# A minibinder interface on an Arenibacter winged helix-turn-helix protein

The binder covered a mixed surface on its target, a winged helix-turn-helix protein from Arenibacter. One part consisted of strands bearing aromatic rings and an arginine, and the other of loops and helices with both basic and nonpolar side chains.

Target sequence: MKLNYSILEFLYRNRKRGFSRITHICLDPNRATQIARKMKEEGLIDFKQRRFMGSNGELSFIAPPALMITPLGIEMIESQDME

Starting binder, 77 residues: QSELERLQPIVQDFVLRVAREERGELPDTPESRRGQRAVRRFLEAMARRQGIDLESIRELSPEEAFDVAVAALPQLQ

Co-folded model of the target and the binder:
């Protein structure tokens, strides 16, 4: 599965924009969140998500993540282009 | 039939049509603007039902509102 690489490549191309939405690459917000968590654990990206709480104090909505490539992620993309 | 149930298929169709934009930017067309308004109404109806602060919804950019609607749609099916 090459979705993570597609996400990293997009973030690399857009690295000057700060945090970027990835909905056009991964429409499923749960899958996008799982991928973002894994890529952050690997040090390749950072991400943030806005949460909305309901009147009962429960989480009602969670926005899909916005991601930004890290220096390690940049290095990974650039080293693979050389190979 | 609640406003949420009426708006859900309209919002779902809009989401599916727009999901392919390369940077996730919404088209600047009358159709897209109508869809964006439907998204706003859908989210405000959800917020009223669940007690979410309406200003938090109204602060969202059009792209942010689109993404929140994407997240909300599966929970209503």

All structures were predicted, and every change in binding came from a computational assessment of those structures rather than from measurement. Each design carried one or more swaps and was compared with the running best, initially the starting binder.

## The binder face against the target strands

The first design combined V15I, S56D and V68A and was predicted to be advantageous. In binder helix 1, Ile15 rested against target Leu27, which valine had only grazed. In helix 3, Ser56 had lain against target Phe52, whereas Asp56 formed a salt bridge with target Arg50. In helix 4, Ala68 kept valine's contact with target Phe52 but not with Phe61, a ring now met by binder Gln75. Better nonpolar packing and the new charge pair may both have helped, but no swap was tested apart from the others. All three were carried forward.

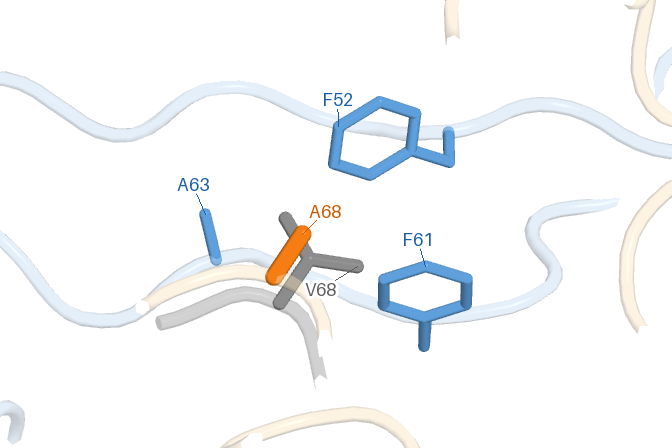
The V68A swap beside target Phe52, Phe61 and Ala63, with the old side chain in gray, the new one in orange and target residues in blue. Throughout, dashed lines are the polar contacts of just the one model drawn; only those that persist from model to model count as bonds in the text.

Together, I15V, I52N and E63A were predicted to be severely damaging. The binder could not be placed reliably on the target, so its new contacts were unknown. Previously, binder Ile15 had touched target Leu27, the loop residue Ile52 had nestled among target Phe52, Ser60 and Phe61, and Glu63 in helix 4 had leaned on target Arg21. A polar amide probably suited the aromatic patch poorly, although the other swaps could have contributed.

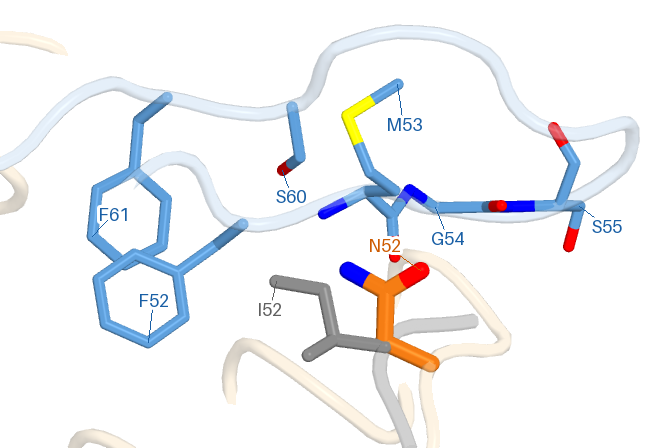
The I52N swap, laid onto the earlier design's pose, near target Phe52, Ser60 and Phe61.

The single swap D53P was predicted to be beneficial. Aspartate in this binder loop had made no consistent target contact, and proline only brushed target Met53. Elsewhere, binder Ala71 gained contact with target Ala63. These modest changes explained little, though proline restricts the backbone and may have steadied the loop that carried Ile52. Pro53 joined the running best.

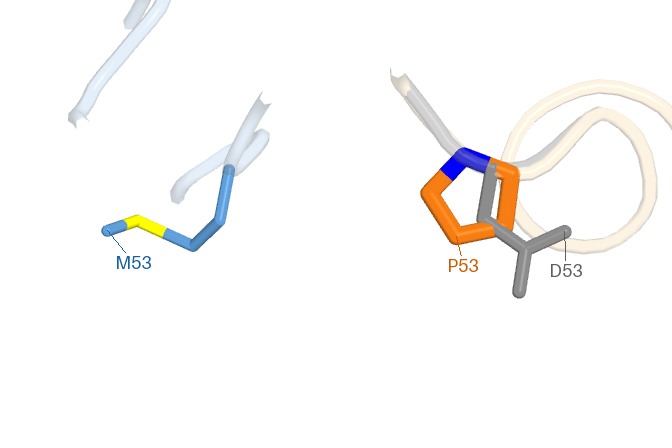
The D53P swap next to target Met53.

For A68L, the predicted effect was strongly deleterious. In the running best, binder Ala68 touched both target Phe52 and Phe61, and leucine reached target Ala63 as well. However, binder Asp56 lost its salt bridge to target Arg50, and binder Ile57 left target Phe52. The larger side chain seemed to gain contact at the cost of displacing helix 3.

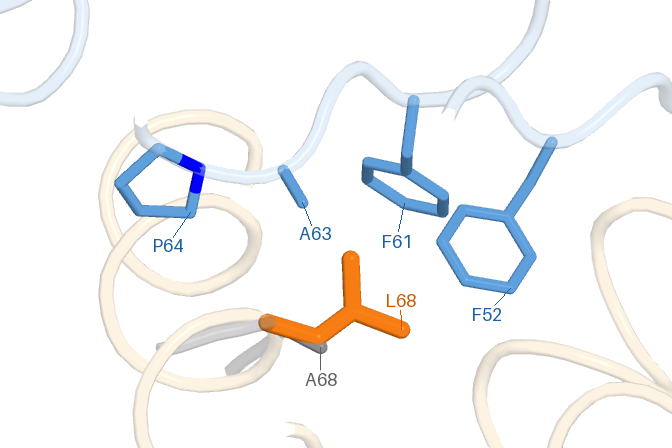
The A68L swap among target Phe52, Phe61, Ala63 and Pro64.

A design with L16Q, R23I and L60F was predicted to be highly damaging, and it yielded no dependable binding geometry. Binder Leu16 in helix 1 and Arg23 in the following loop had only skimmed target Leu27 and His24, respectively. Leu60, in the loop before helix 4, had lain against target Arg50 and Phe52. A rigid ring might have crowded that site, or glutamine might have disturbed the binder's own packing, but the effects could not be separated.

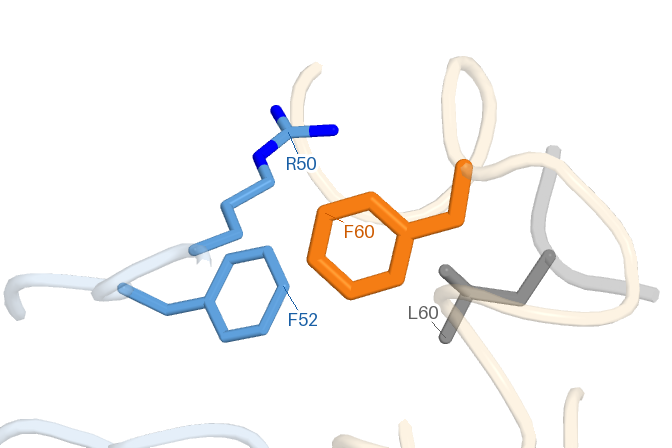
The L60F swap beside target Arg50 and Phe52.

On its own, A68K was predicted to be sharply deleterious. Alanine had fitted against target Phe52 and Phe61, whereas the lysine variant had no convincing placement. A long, charged side chain probably found neither room nor a compensating charge beside those rings.

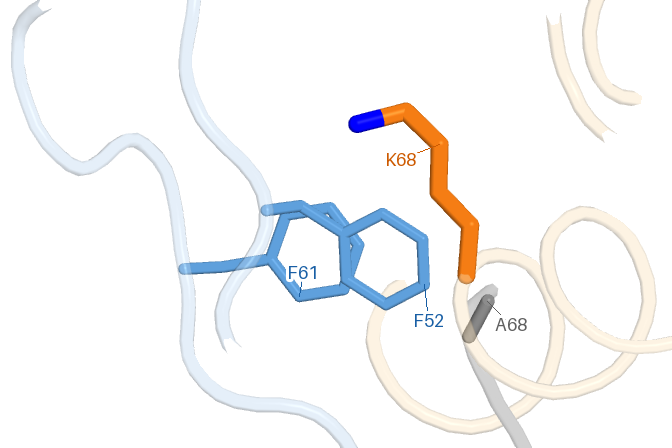
The A68K swap facing target Phe52 and Phe61.

## The target loops and the rim of the aromatic patch

In helix 1, A19W was predicted to be damaging. Alanine had contacted target Leu27. Tryptophan retained that contact, added target His24 and formed a hydrogen bond to the backbone of target Thr23. The richer contacts did not account for the poorer outcome.

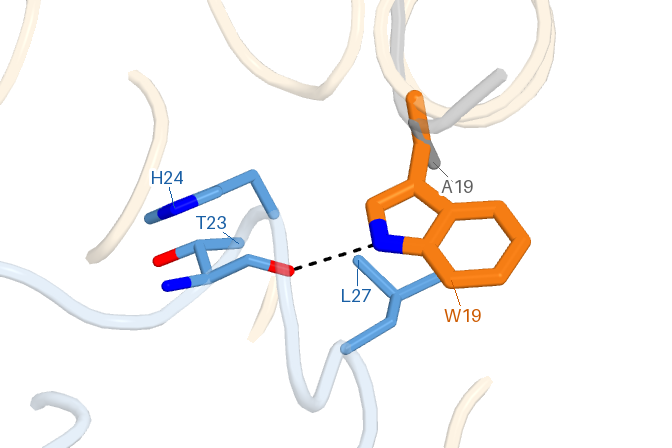
The A19W swap near target Thr23, His24 and Leu27.

Combining L43F, I52L and D56N was predicted to be strongly deleterious, leaving the bound arrangement uncertain. Binder Leu43 in helix 2 had lightly touched target Phe61, Ile52 had covered target Phe52, Ser60 and Phe61, and Asp56 had paired with target Arg50. The design changed two nonpolar shapes and removed a charge, any of which might have mattered.

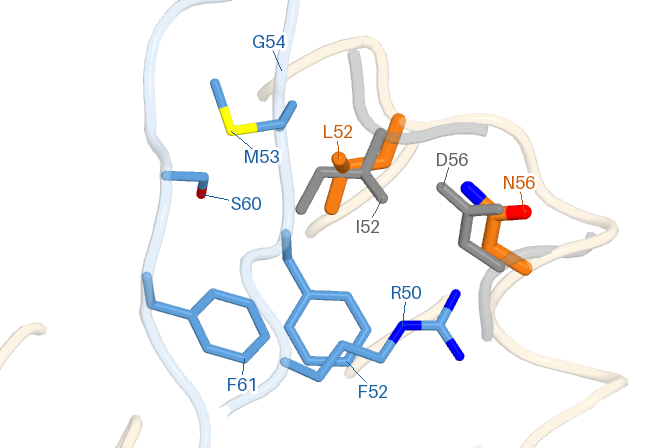
The I52L and D56N swaps, laid onto the earlier design's pose, with target Arg50, Phe52, Ser60 and Phe61.

By itself, I52T was predicted to be deleterious. Threonine formed a hydrogen bond to the backbone of target Met53 but gave up isoleucine's packing against target Phe52, Ser60 and Phe61. Binder Leu60 also lost contact with target Arg50. Both side chains branch close to the backbone, which suggested that isoleucine's greater nonpolar surface was worth more here than the hydrogen bond.

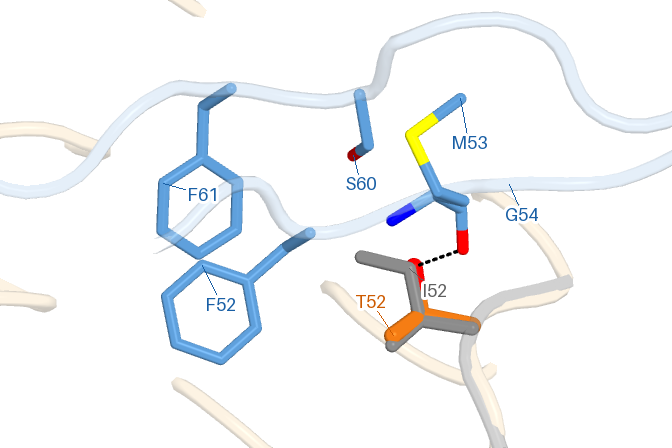
The I52T swap beside target Phe52, Met53, Ser60 and Phe61.

The set L16F, I57L and A71K was predicted to be very damaging, and no trustworthy complex emerged. Before the swaps, binder Leu16 had grazed target Leu27, Ile57 in helix 3 had met target Phe52, and Ala71 in helix 4 had sat against target Ala63 and Pro64. Lysine was plausibly too large and polar for that nonpolar loop, though it was not tested alone.

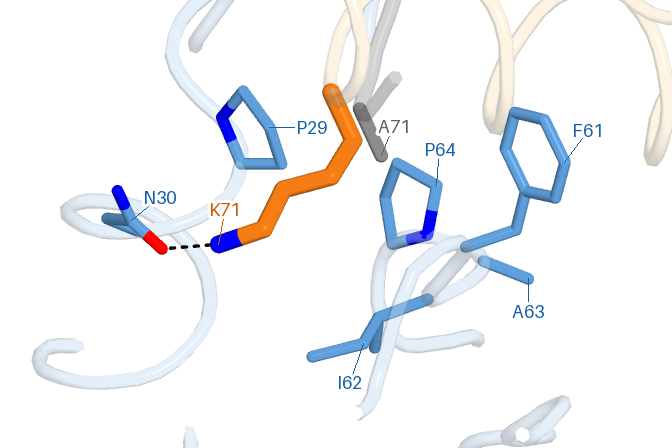
The A71K swap near target Pro29, Phe61, Ala63 and Pro64.

In helix 4, A72M was predicted to be severely deleterious. Methionine touched target Phe61, as alanine had, but contacts shifted around it. Hydrogen bonds from binder Gln50 and Gly51 to the target were rearranged, Asp56 lost its salt bridge to target Arg50, and Ile57 came away from target Phe52. The last two losses had also accompanied A68L, suggesting that bulk on this face of helix 4 unseated helix 3.

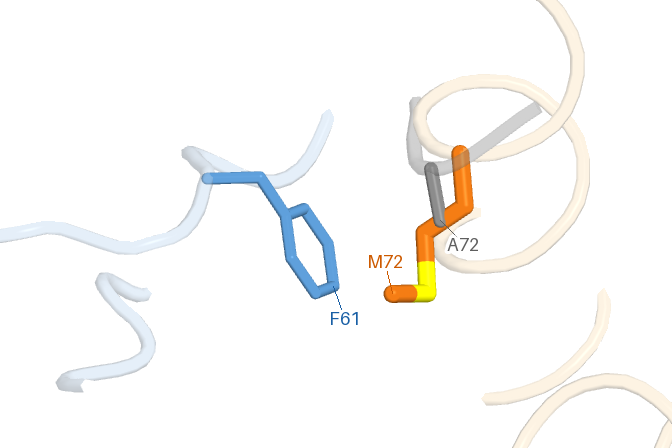
The A72M swap against target Phe61.

## The target arginines and the face of helix 4

Made alone, D56N was predicted to be highly damaging. Aspartate had formed a salt bridge with target Arg50, whereas asparagine made only glancing contact with target Arg50 and Phe52. Binder Ala68 also lost target Phe61, and Val70 lost target Pro29. Because the two side chains are similar in size, the missing charge was the likely cause. This swap could also have explained much of the earlier result with L43F and I52L.

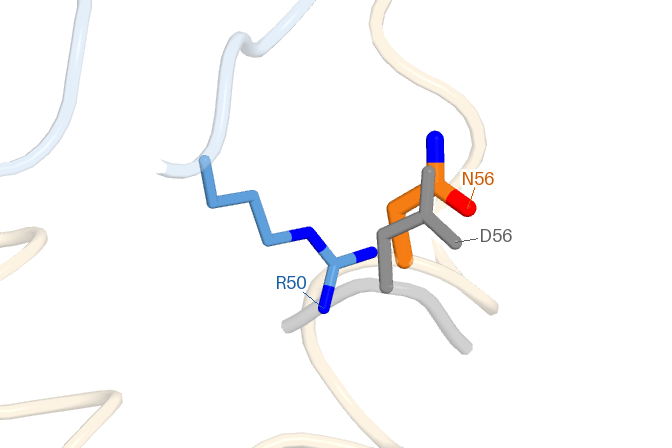
The D56N swap opposite target Arg50.

With R23L, E63Q and V70A, the predicted effect was strongly deleterious, and the binder's position was unresolved. Binder Arg23 had skimmed target His24, Glu63 had rested on target Arg21, and Val70 in helix 4 had contacted target Leu27 and Pro29. Neutralizing an acid beside an arginine and trimming a nonpolar contact were both plausible costs.

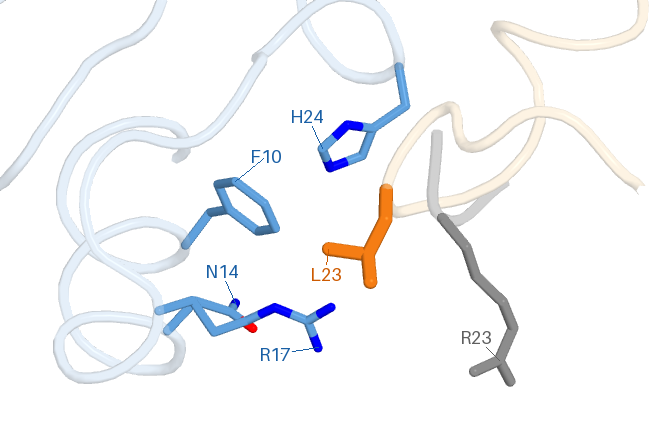
The R23L swap near target Phe10, Asn14, Arg17 and His24.

The combination of R23Y, I57V and A71K was predicted to be severely damaging. No reliable model showed what became of the light contact between binder Arg23 and target His24, or of the packing of Ile57 on target Phe52 and Ala71 on target Ala63 and Pro64. The recurrence of Lys71 made crowding a reasonable suspicion, but both designs containing it also altered binder Ile57.

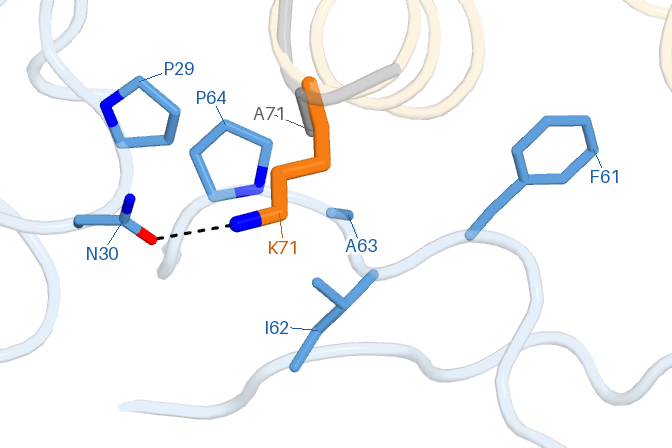
The A71K swap with target Pro29, Ile62, Ala63 and Pro64.

Three swaps in helix 4, E63D, E64K and A71G, were together predicted to be advantageous. Where binder Glu63 had simply rested on target Arg21, the shorter Asp63 formed a salt bridge and a backbone hydrogen bond with it. Neither glutamate nor lysine at binder position 64 made a lasting target contact. Gly71 exchanged alanine's packing on target Ala63 and Pro64 for faint contacts along target Pro29 and Phe61 to Pro64.

Elsewhere, binder Arg23 settled against target Phe10, Asn14 and Arg17. Binder Ala19 left target Leu27, and Asp67 lost its packing on target Arg21 and its hydrogen bond to target Thr23. Better charge pairing and a flatter helix face may have let the binder reseat, although no single swap could be credited. All three entered the running best.

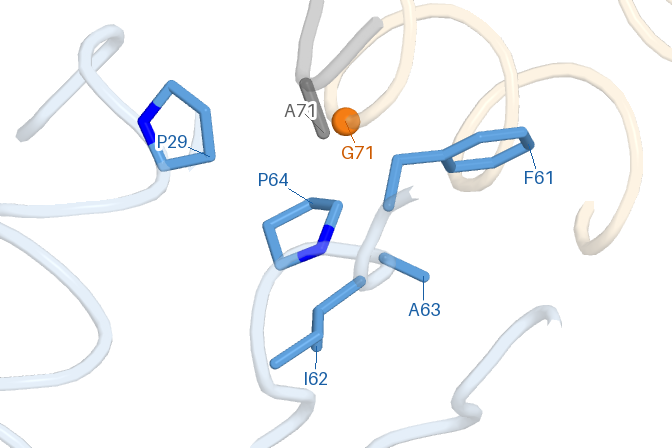
The A71G swap beside target Pro29, Phe61, Ile62, Ala63 and Pro64.

Introducing R23N, D63E and A68F was predicted to be highly deleterious, with no credible bound structure. Binder Arg23 had lain against target Phe10, Asn14 and the like-charged Arg17, Asp63 had engaged target Arg21, and Ala68 had touched target Phe52. The swaps could therefore have disturbed several parts of the interface at once.

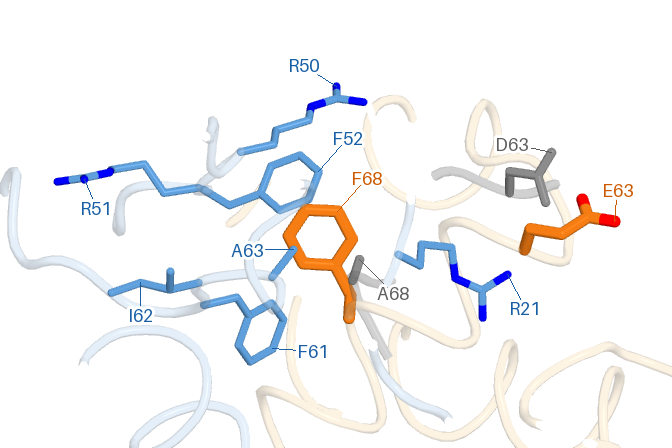
The A68F and D63E swaps with target Arg21, Arg50, Phe52 and Phe61.

In isolation, A68F was predicted to be strongly damaging. Phenylalanine extended beyond alanine's partner, target Phe52, to target Arg50, Phe61 and Ala63, and new contacts appeared around binder helix 1. However, binder Glu59 lost its salt bridge to target Arg50, Gln50 its backbone hydrogen bond to target Ser55, and Arg23 its contact with target Asn14. As with leucine, added bulk appeared to shift the binder, and it may have been enough to explain the preceding design's poor ranking.

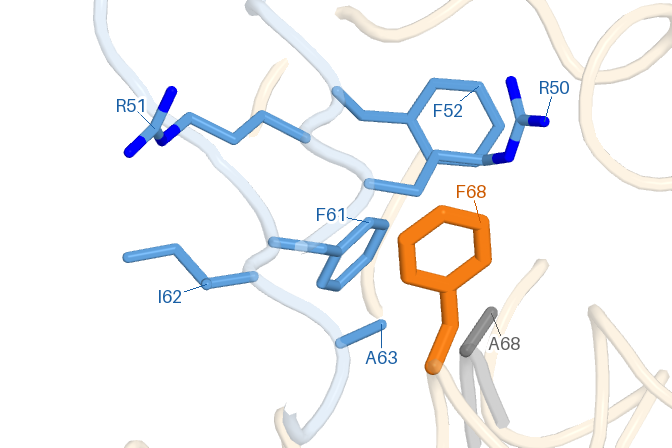
The A68F swap among target Arg50, Phe52, Phe61 and Ala63.

## The whole interface

The best design overall carried V15I, D53P, S56D, E63D, E64K, A68 in place of the original valine, and A71G. It ranked far above the starting binder, and its interface was predicted with confidence.

Final sequence: QSELERLQPIVQDFILRVAREERGELPDTPESRRGQRAVRRFLEAMARRQGIPLEDIRELSPDKAFDAAVGALPQLQ

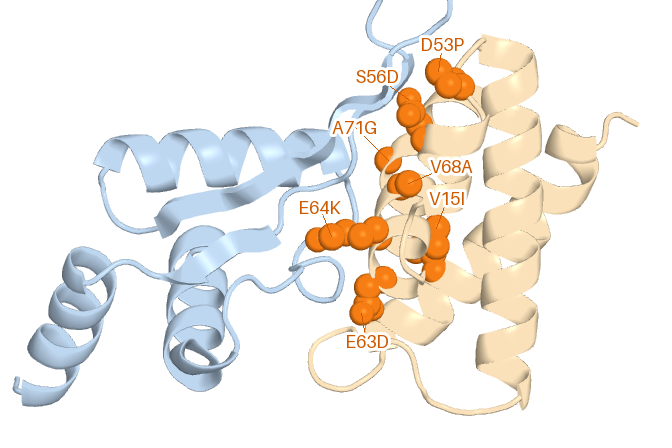
The final complex, with the target in pale blue, the binder in pale orange and side chains that differ from the start as orange spheres.

The predictions favored nonpolar cover for target Phe52 and Phe61, supplied by binder Ile52 together with Met46, Ile57 and Leu60. Isoleucine was preferred to threonine at position 52, and proline to aspartate beside it. They also favored acids near the target's arginines, with binder Asp63 and Asp67 at target Arg21 and Glu59 at target Arg50. Binder Asp56 was much preferred to asparagine, although its salt bridge was not among the final design's contacts. Binder Arg23 lay against target Phe10, Asn14 and Arg17, but was never varied alone.

On helix 4, the predictions favored small side chains: alanine at positions 68 and 72 and, less certainly, glycine at 71. The changes to avoid were leucine, lysine or phenylalanine at binder position 68, methionine at 72, tryptophan at 19, a polar residue at 52 and loss of the charge at 56. On this surface, a larger side chain that touched more of the target repeatedly gave poorer predicted binding.